# Designing a minibinder for a nucleotidyltransferase domain-containing protein

The target is a nucleotidyltransferase domain-containing protein, and the sequence shown may be a single domain of it.

Target sequence: MIEQRFKLDKREKQKIRGILKEAIATIEEVEFAYIYGSFQEDCGFHDIDVAVYLSQTDDADPLKYELSLASMLERRIRFPVDVRVLSYNHAPNSFRYEVTRGEVVFSRNEELRFGFVERTWREYLDYKPVAEYILQELVDAT

The site is mostly helical. The target's aromatic F114, W121 and Y127 and aliphatic I134, L135 and L138 form a hydrophobic surface, accompanied by charged residues such as R113 and E118. The 64-residue binder meets it with its first and third helices.

Starting binder: QDQSLLFRLAILINELVNAIKRGDKEEAEELKEKIRELIKKVEKEYKGDEEVMEFVEKVKKAIQ

The two are predicted to dock like this:
């Protein structure tokens, strides 16, 4: 299968963010969600990477849950979606850091979200190198 | 010394960068205001820490 790359302008991407936010907001167990990966970049993307944090995890089939949610989101936005659950164990800290550098698309619990991000960043890197890198990005963007 | 305030500041700055890059002006202005409020707390907590205070001044300048 030939892998398709999509290129959308900022207005089209913002519409997709709105649809994702609305769809995710209907899912009561989702505390917060991120967009990460190439959707955020101007170079194009193959799918939209979405990560969610659930209020609780059970012993249900994690892969089945992720695929089911991806399918629901794809039906709403009409682009391929990949879903990962942040609250499942075994996700490496480098992946959690990558996700939390991404875009917050939805949150119903900001204190929980900041706690998760702070723990992730603290476990991944020392404060100073992270802060200096992000400051340089801010300067470049402004 | 608890670095929670400094991490919270870095997290908010990252979110501001993302909002600017995607062109979300309303969110960017909301984040700038949150950063200004947090900076007041950082300045109180880290008074006398030259590196932290220098970092904070650079942030203030960038979000004017």
């Amino acid at each position: 299968m030939i892998e398709q790359r999509f290129k959308l302008d900022k207005r089209e991407k913002q519409k997709i963010r709105g649809i994702l936010k609305e769809a995710i907001a209907t899912i009561e167990e989702v505390e917060f969600a991120y967009i990460y990966g190439s959707f955020q970049e101007d170079c194009g993307f193959h799918d939209i990477d979405v990560a969610v944090y659930l209020s609780q995890t059970d012993d249900a089939d994690p892969l089945k849950y992720e695929l089911s949610l991806a399918s629901m989101l794809e039906r709403r936005i009409r682009f391929p979606v990949d879903v990962r659950v942040l609250s499942y164990n075994h996700a490496p800290n480098s992946f959690r850091y990558e996700v939390t550098r991404g875009e917050v698309v939805f949150s119903r619990n900001e204190e929980l979200r900041f706690g998760f991000v702070e723990r992730t960043w603290r476990e991944y890197l020392d404060y100073k190198p992270v802060a200096e890198y992000i400051l340089q990005e801010l300067v470049d963007a402004t | 010394q608890d670095q929670s305030l400094l991490f919270r500041l870095a997290i908010l700055i990252n979110e501001l960068v993302n909002a600017i890059k995607r062109g979300d002006k309303e969110e960017a202005e909301e984040l700038k205001e949150k950063i200004r409020e947090l900076i007041k707390k950082v300045e109180k907590e880290y008074k006398g820490d030259e590196e932290v205070m220098e970092f904070v001044e650079k942030v203030k300048k960038a979000i004017q």

All structures here are computer models, and every effect on binding is predicted from them rather than measured. Each mutant is made from the working design, the best so far, and compared with it. Substitutions are always in the binder and carry forward only where stated.

## 1. Position 2

What does D to E at position 2 do?

Result: It is predicted to diminish binding. In the binder's opening loop, D2 grazes target R122, whereas the longer E2 finds no lasting partner. So faint a contact hardly explains the loss.

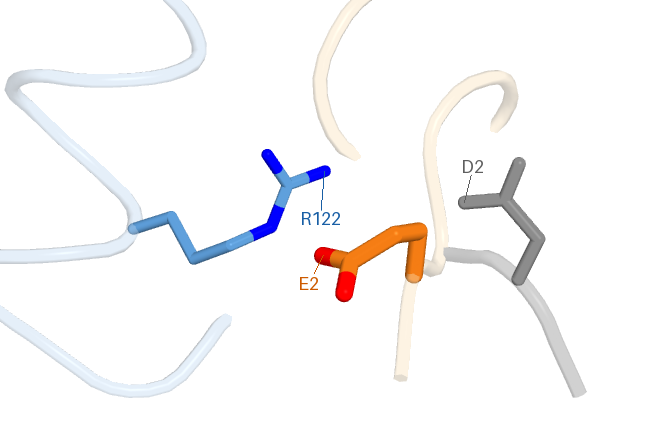
D to E at position 2 near target R122, with the old side chain gray, the new one orange and the target's residues blue. Throughout, dashed lines are the polar contacts of just the one model drawn; the description keeps to bonds found in a majority of the models.

## 2. Position 18

How does N to Q at position 18 fare?

Result: Predicted binding diminishes. On the first helix, N18 hydrogen-bonds to the backbone of target R101 and G102 and rests against E103. Q18 still touches G102 but keeps only the R101 bond, suggesting that the shorter amide fits this backbone better.

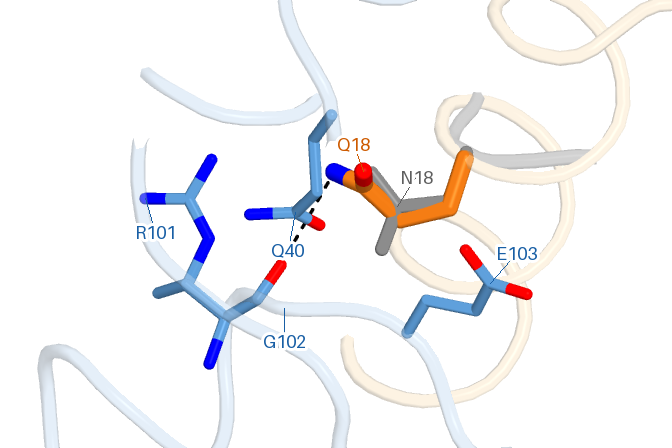
N to Q at position 18, with target R101, G102 and E103.

## 3. Position 55

What follows from F to W at position 55?

Result: Predicted binding is essentially unchanged. Both rings reach from the third helix to target A131 and L135. The indole adds a hydrogen bond to the A131 backbone, and binder I63 meets target L138, without evident benefit.

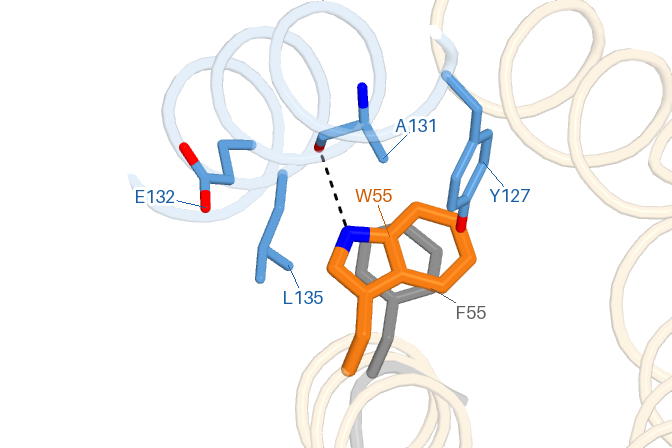
F to W at position 55, with target A131 and L135.

## 4. Position 7

What does F to Y at position 7 do?

Result: It is predicted to boost binding, and Y7 joins the working design. This first-helix ring still lies against target W121, R122 and Y127, and now E118 too. It also hydrogen-bonds to the backbone of target L125 and Y127, so the added hydroxyl probably anchors an already well-seated ring.

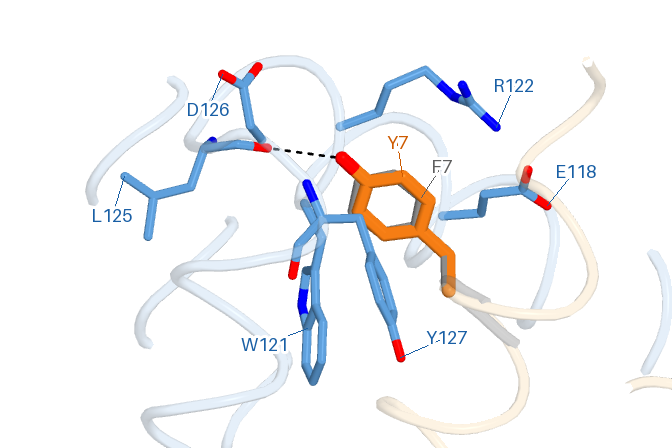
F to Y at position 7, with target W121, R122, L125 and Y127.

## 5. Positions 4, 14, 15 and 21

What happens with S to T at position 4, N to Q at 14, E to D at 15 and K to R at 21?

Result: Modelled binding stays about level. Along the first helix, T4 keeps the hydrogen bond to target E118, D15 keeps the salt bridge to target R113, and R21 adds one to target E137. Q14 shifts its backbone bond from target R101 to T100 and leaves I134, while binder Y7 loses its bond to target L125. Gains and losses may cancel.

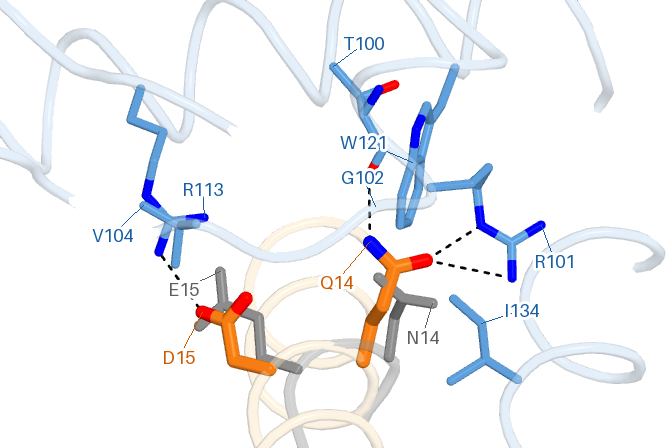
N to Q at position 14 and E to D at 15, with target T100, R101 and R113.

## 6. Position 58

How does K to Q at position 58 fare?

Result: Little change in binding is predicted. Either side chain leans from the third helix onto target L135, so the positive charge appears dispensable.

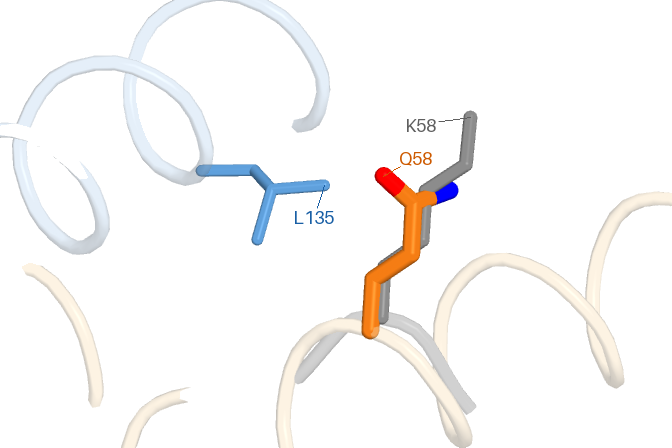
K to Q at position 58, beside target L135.

## 7. Positions 2, 8, 22 and 58

What comes of D to W at position 2, R to N at 8, R to W at 22 and K to S at 58?

Result: Together they are predicted to diminish binding. W2 reaches target Y127, W22 spreads over target K13, Q14, R17, F39 and E103, and S58 still touches target L135. However, the short, neutral N8 gives up the salt bridges R8 makes to target E111 and E118. That loss may outweigh the new packing, though it is not isolated.

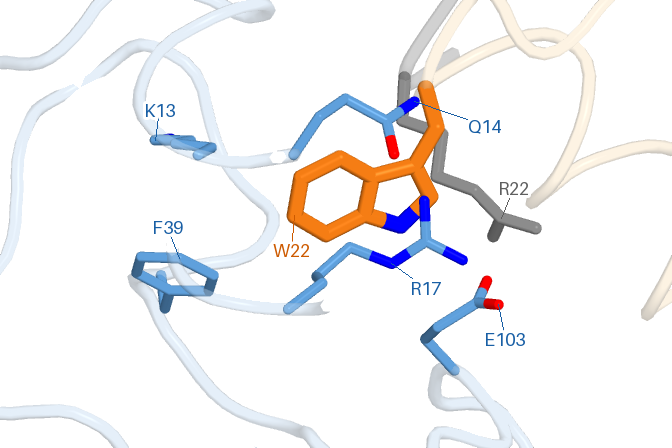
R to W at position 22, with target K13, Q14, R17, F39 and E103.

## 8. Position 6

What follows from L to F at position 6?

Result: Computed binding diminishes. Both residues contact target Y127 from early in the first helix, but binder R8 loses its salt bridge to target E118. The bulkier ring may nudge the helix out of place.

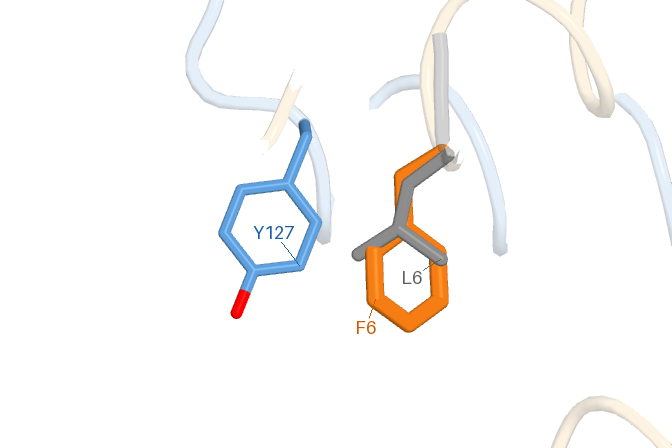
L to F at position 6, beside target Y127.

## 9. Positions 8, 11, 14 and 21

What happens with R to K at position 8, I to N at 11, N to W at 14 and K to Y at 21?

Result: This set is predicted to diminish binding sharply. The mutant cannot be placed reliably, so its contacts are unknown. In the working design, I11 nestles among target F114, V117, E118 and W121, and N14 hydrogen-bonds to target R101. Making the first polar and the second bulky plausibly disrupts the interface's center, although replacing R8 and K21 may contribute.

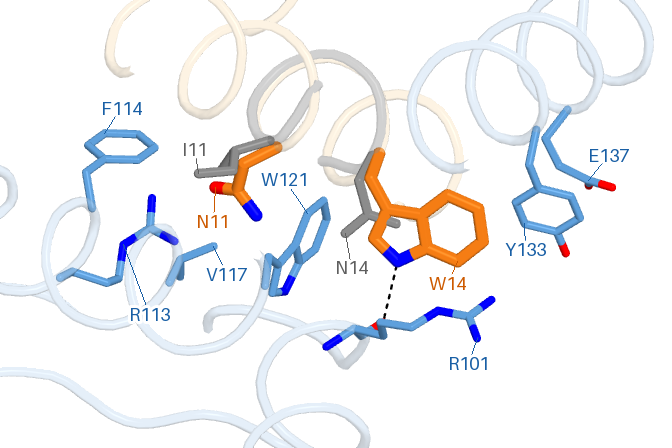
I to N at position 11 and N to W at 14, with target R101, F114, V117 and W121.

## 10. Positions 12, 13, 24 and 51

What comes of L to V at position 12, I to M at 13, D to N at 24 and E to D at 51?

Result: Predicted binding holds steady. V12 still meets target F114, and D51 still pairs with target K128. M13 keeps target I134 while trading L138 for L135, and N24, in a loop, loses only a marginal contact with target Q14. Preserving the main contacts' chemistry seems sufficient.

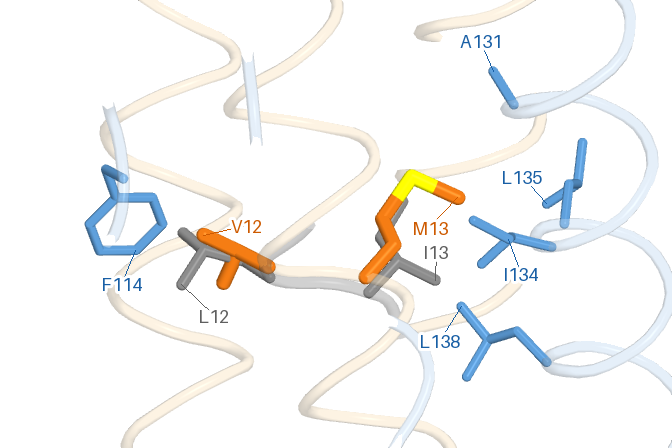
L to V at position 12 and I to M at 13, with target F114, I134, L135 and L138.

## 11. Positions 6, 13, 51 and 55

How do L to E at position 6, I to K at 13, E to A at 51 and F to Y at 55 fare?

Result: Modelled binding diminishes greatly. E6 leaves target Y127, K13 brings charge against hydrophobic target I134 and L138, and A51 cannot form the salt bridge to target K128. Y55 packs as before, but binder Y7 loses its backbone bonds and R8 its bridge to target E118. Charge at nonpolar contacts is a likely cause, though no single substitution can be blamed.

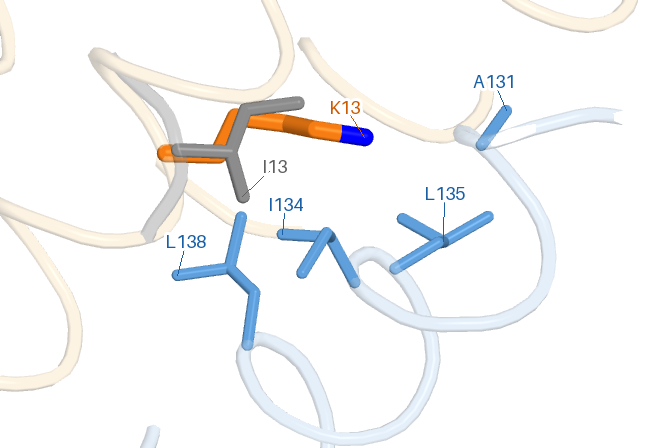
I to K at position 13, with target I134 and L138.

## 12. Position 17

What does V to T at position 17 do?

Result: It is predicted to leave binding much the same. Threonine mimics valine's branched shape and still touches target E137 and L138, a partly polar setting that may accommodate its hydroxyl.

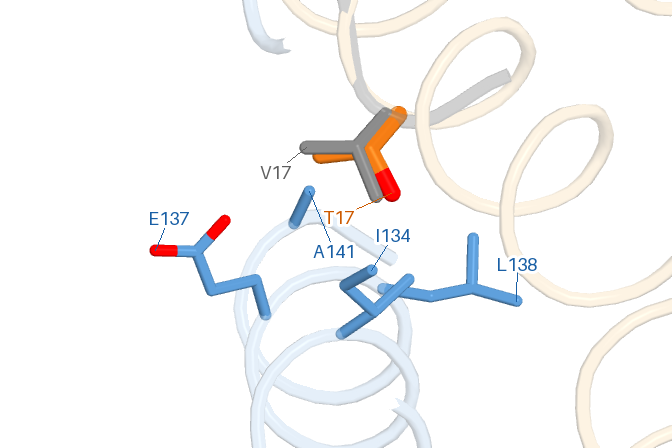
V to T at position 17, with target E137 and L138.

## 13. Position 55

How does F to W at position 55 fare with Y7 present?

Result: Again, predicted binding barely moves. W55 bonds to the backbone of target A131, binder I63 reaches target L138, and binder K21 pairs with target E137. Extra contacts need not make a better design.

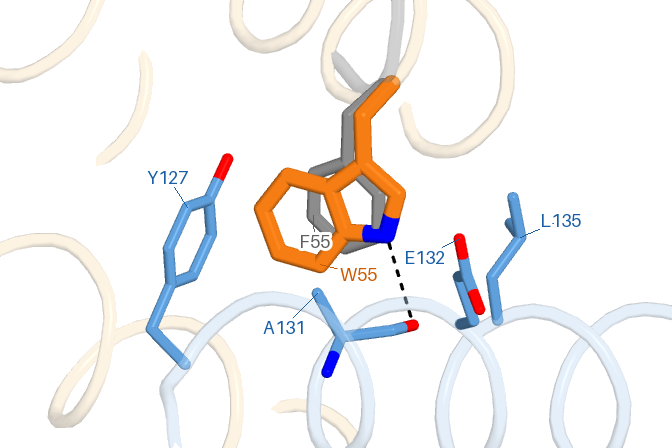
F to W at position 55, with target Y127, A131 and L135.

## 14. Position 4

What follows from S to T at position 4?

Result: Computed binding is about the same. T4 keeps the hydrogen bond to target E118 and adds one to R122. Either small hydroxyl side chain seems adequate.

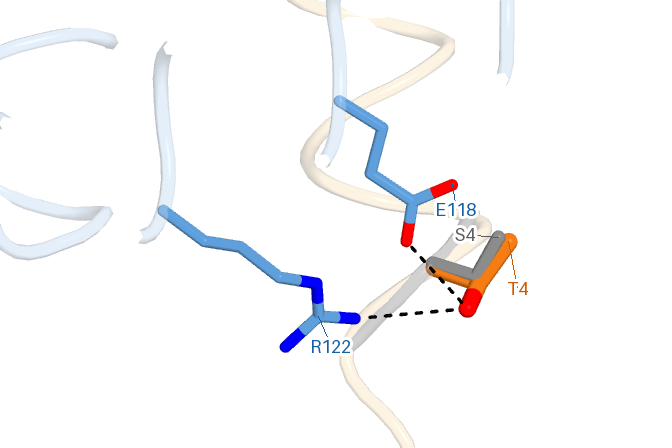
S to T at position 4, with target E118 and R122.

## 15. Positions 3, 6, 15 and 55

What happens with Q to Y at position 3, L to V at 6, E to D at 15 and F to W at 55?

Result: The combination is predicted to boost binding, and all four enter the working design. Where Q3 only brushes target R122 and Y127, Y3 settles against Y127, which V6 also contacts. D15 retains the bridge to target R113, and W55 bonds to the backbone of target A131. Binder Y7 gains contact with target V130, and binder N14 a bond to the target T100 backbone.

Since W55 is neutral alone and D15 appears in a neutral mutant, a better fit around target Y127 is a reasonable inference, but the credit belongs to the set.

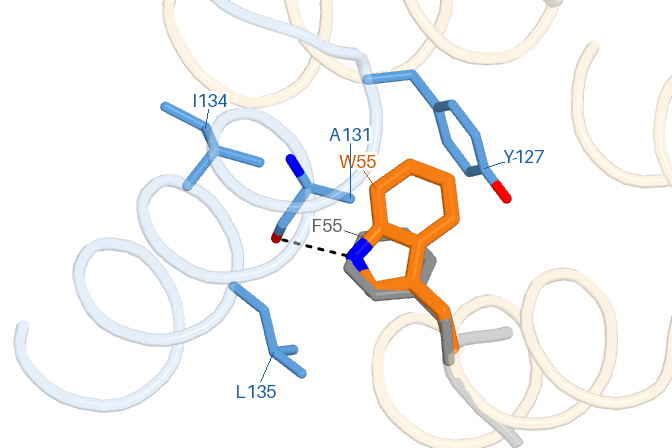
F to W at position 55, with target Y127, A131, I134 and L135.

## 16. Position 11

What does I to V at position 11 do?

Result: No clear change in binding is predicted. V11 loses target E118 but keeps F114, V117 and W121, and binder A10 regains target W121. Those hydrophobic contacts apparently suffice, even as nearby hydrogen bonds rearrange.

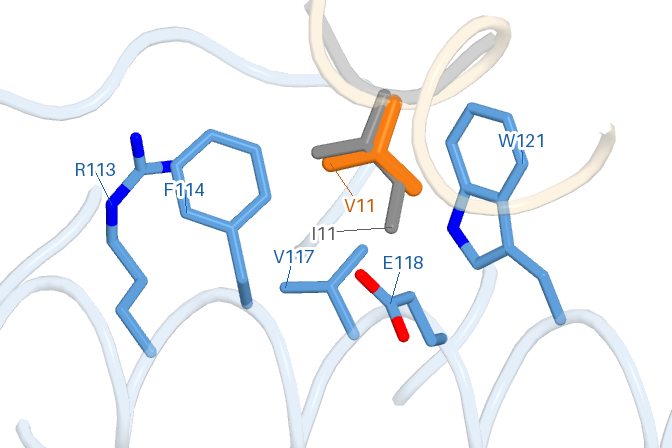
I to V at position 11, with target F114, V117, E118 and W121.

## 17. Positions 14, 22, 52 and 62

What comes of N to V at position 14, R to W at 22, V to Q at 52 and A to H at 62?

Result: These substitutions diminish predicted binding. W22 packs broadly but replaces a salt bridge to target E103 with a hydrogen bond. Q52 bonds to target Y127, and H62 reaches target V139. V14 preserves packing yet loses the hydrogen bonds to target T100 and R101, and binder Y7 loses its backbone bonds. These polar losses may outweigh the additions.

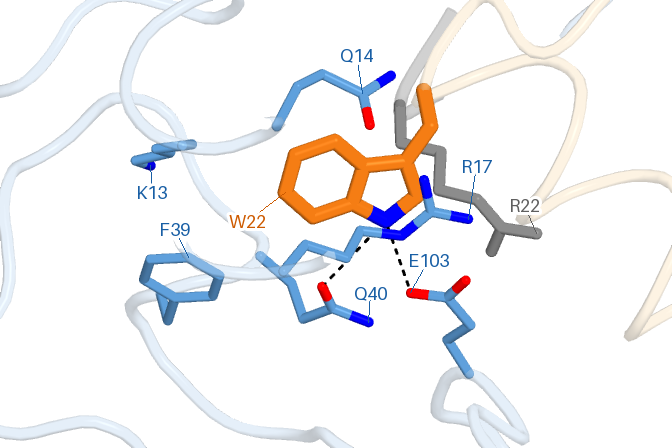
R to W at position 22, with target Q14, R17, F39, Q40 and E103.

## 18. Position 12

How does L to K at position 12 fare?

Result: Modelled binding remains similar. K12 touches target F114 as leucine does, perhaps using its hydrocarbon stem while its charge stays in water.

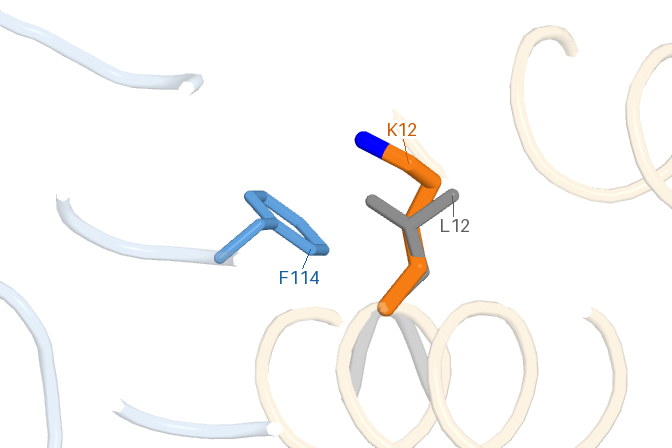
L to K at position 12, beside target F114.

## The final design

The best design is mutant 15, carrying Y3, V6, Y7, D15 and W55. It is predicted to bind far better than the starting binder, with a confidently modelled interface.

Final binder: QDYSLVYRLAILINDLVNAIKRGDKEEAEELKEKIRELIKKVEKEYKGDEEVMEWVEKVKKAIQ

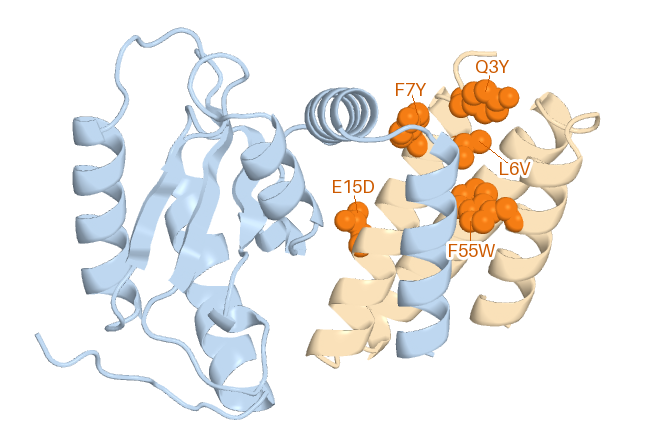
The final complex, with the target pale blue, the binder pale orange and side chains that differ from the start as orange spheres.

## What this target wants

The predictions favor a first helix that combines hydrophobic packing with hydrogen bonds to the target's backbone. The clearest preferences are tyrosine over phenylalanine at binder position 7 and asparagine over glutamine at 18. Combined substitutions also suggest an amide at 14, arginine at 8, and tyrosine at 3 alongside a modest aliphatic residue at 6.

Favored designs keep isoleucine or valine at 11, a nonpolar residue at 13 and an aromatic ring at 55, with acids at 15 and 51 facing target R113 and K128. Binder positions 4, 12, 17 and 58 tolerate the changes tried.

The predictions disfavor glutamate at 2 and phenylalanine at 6. Less certainly, they argue against charge at 6 or 13, polarity at 11, and giving up established hydrogen bonds or salt bridges for more contact elsewhere.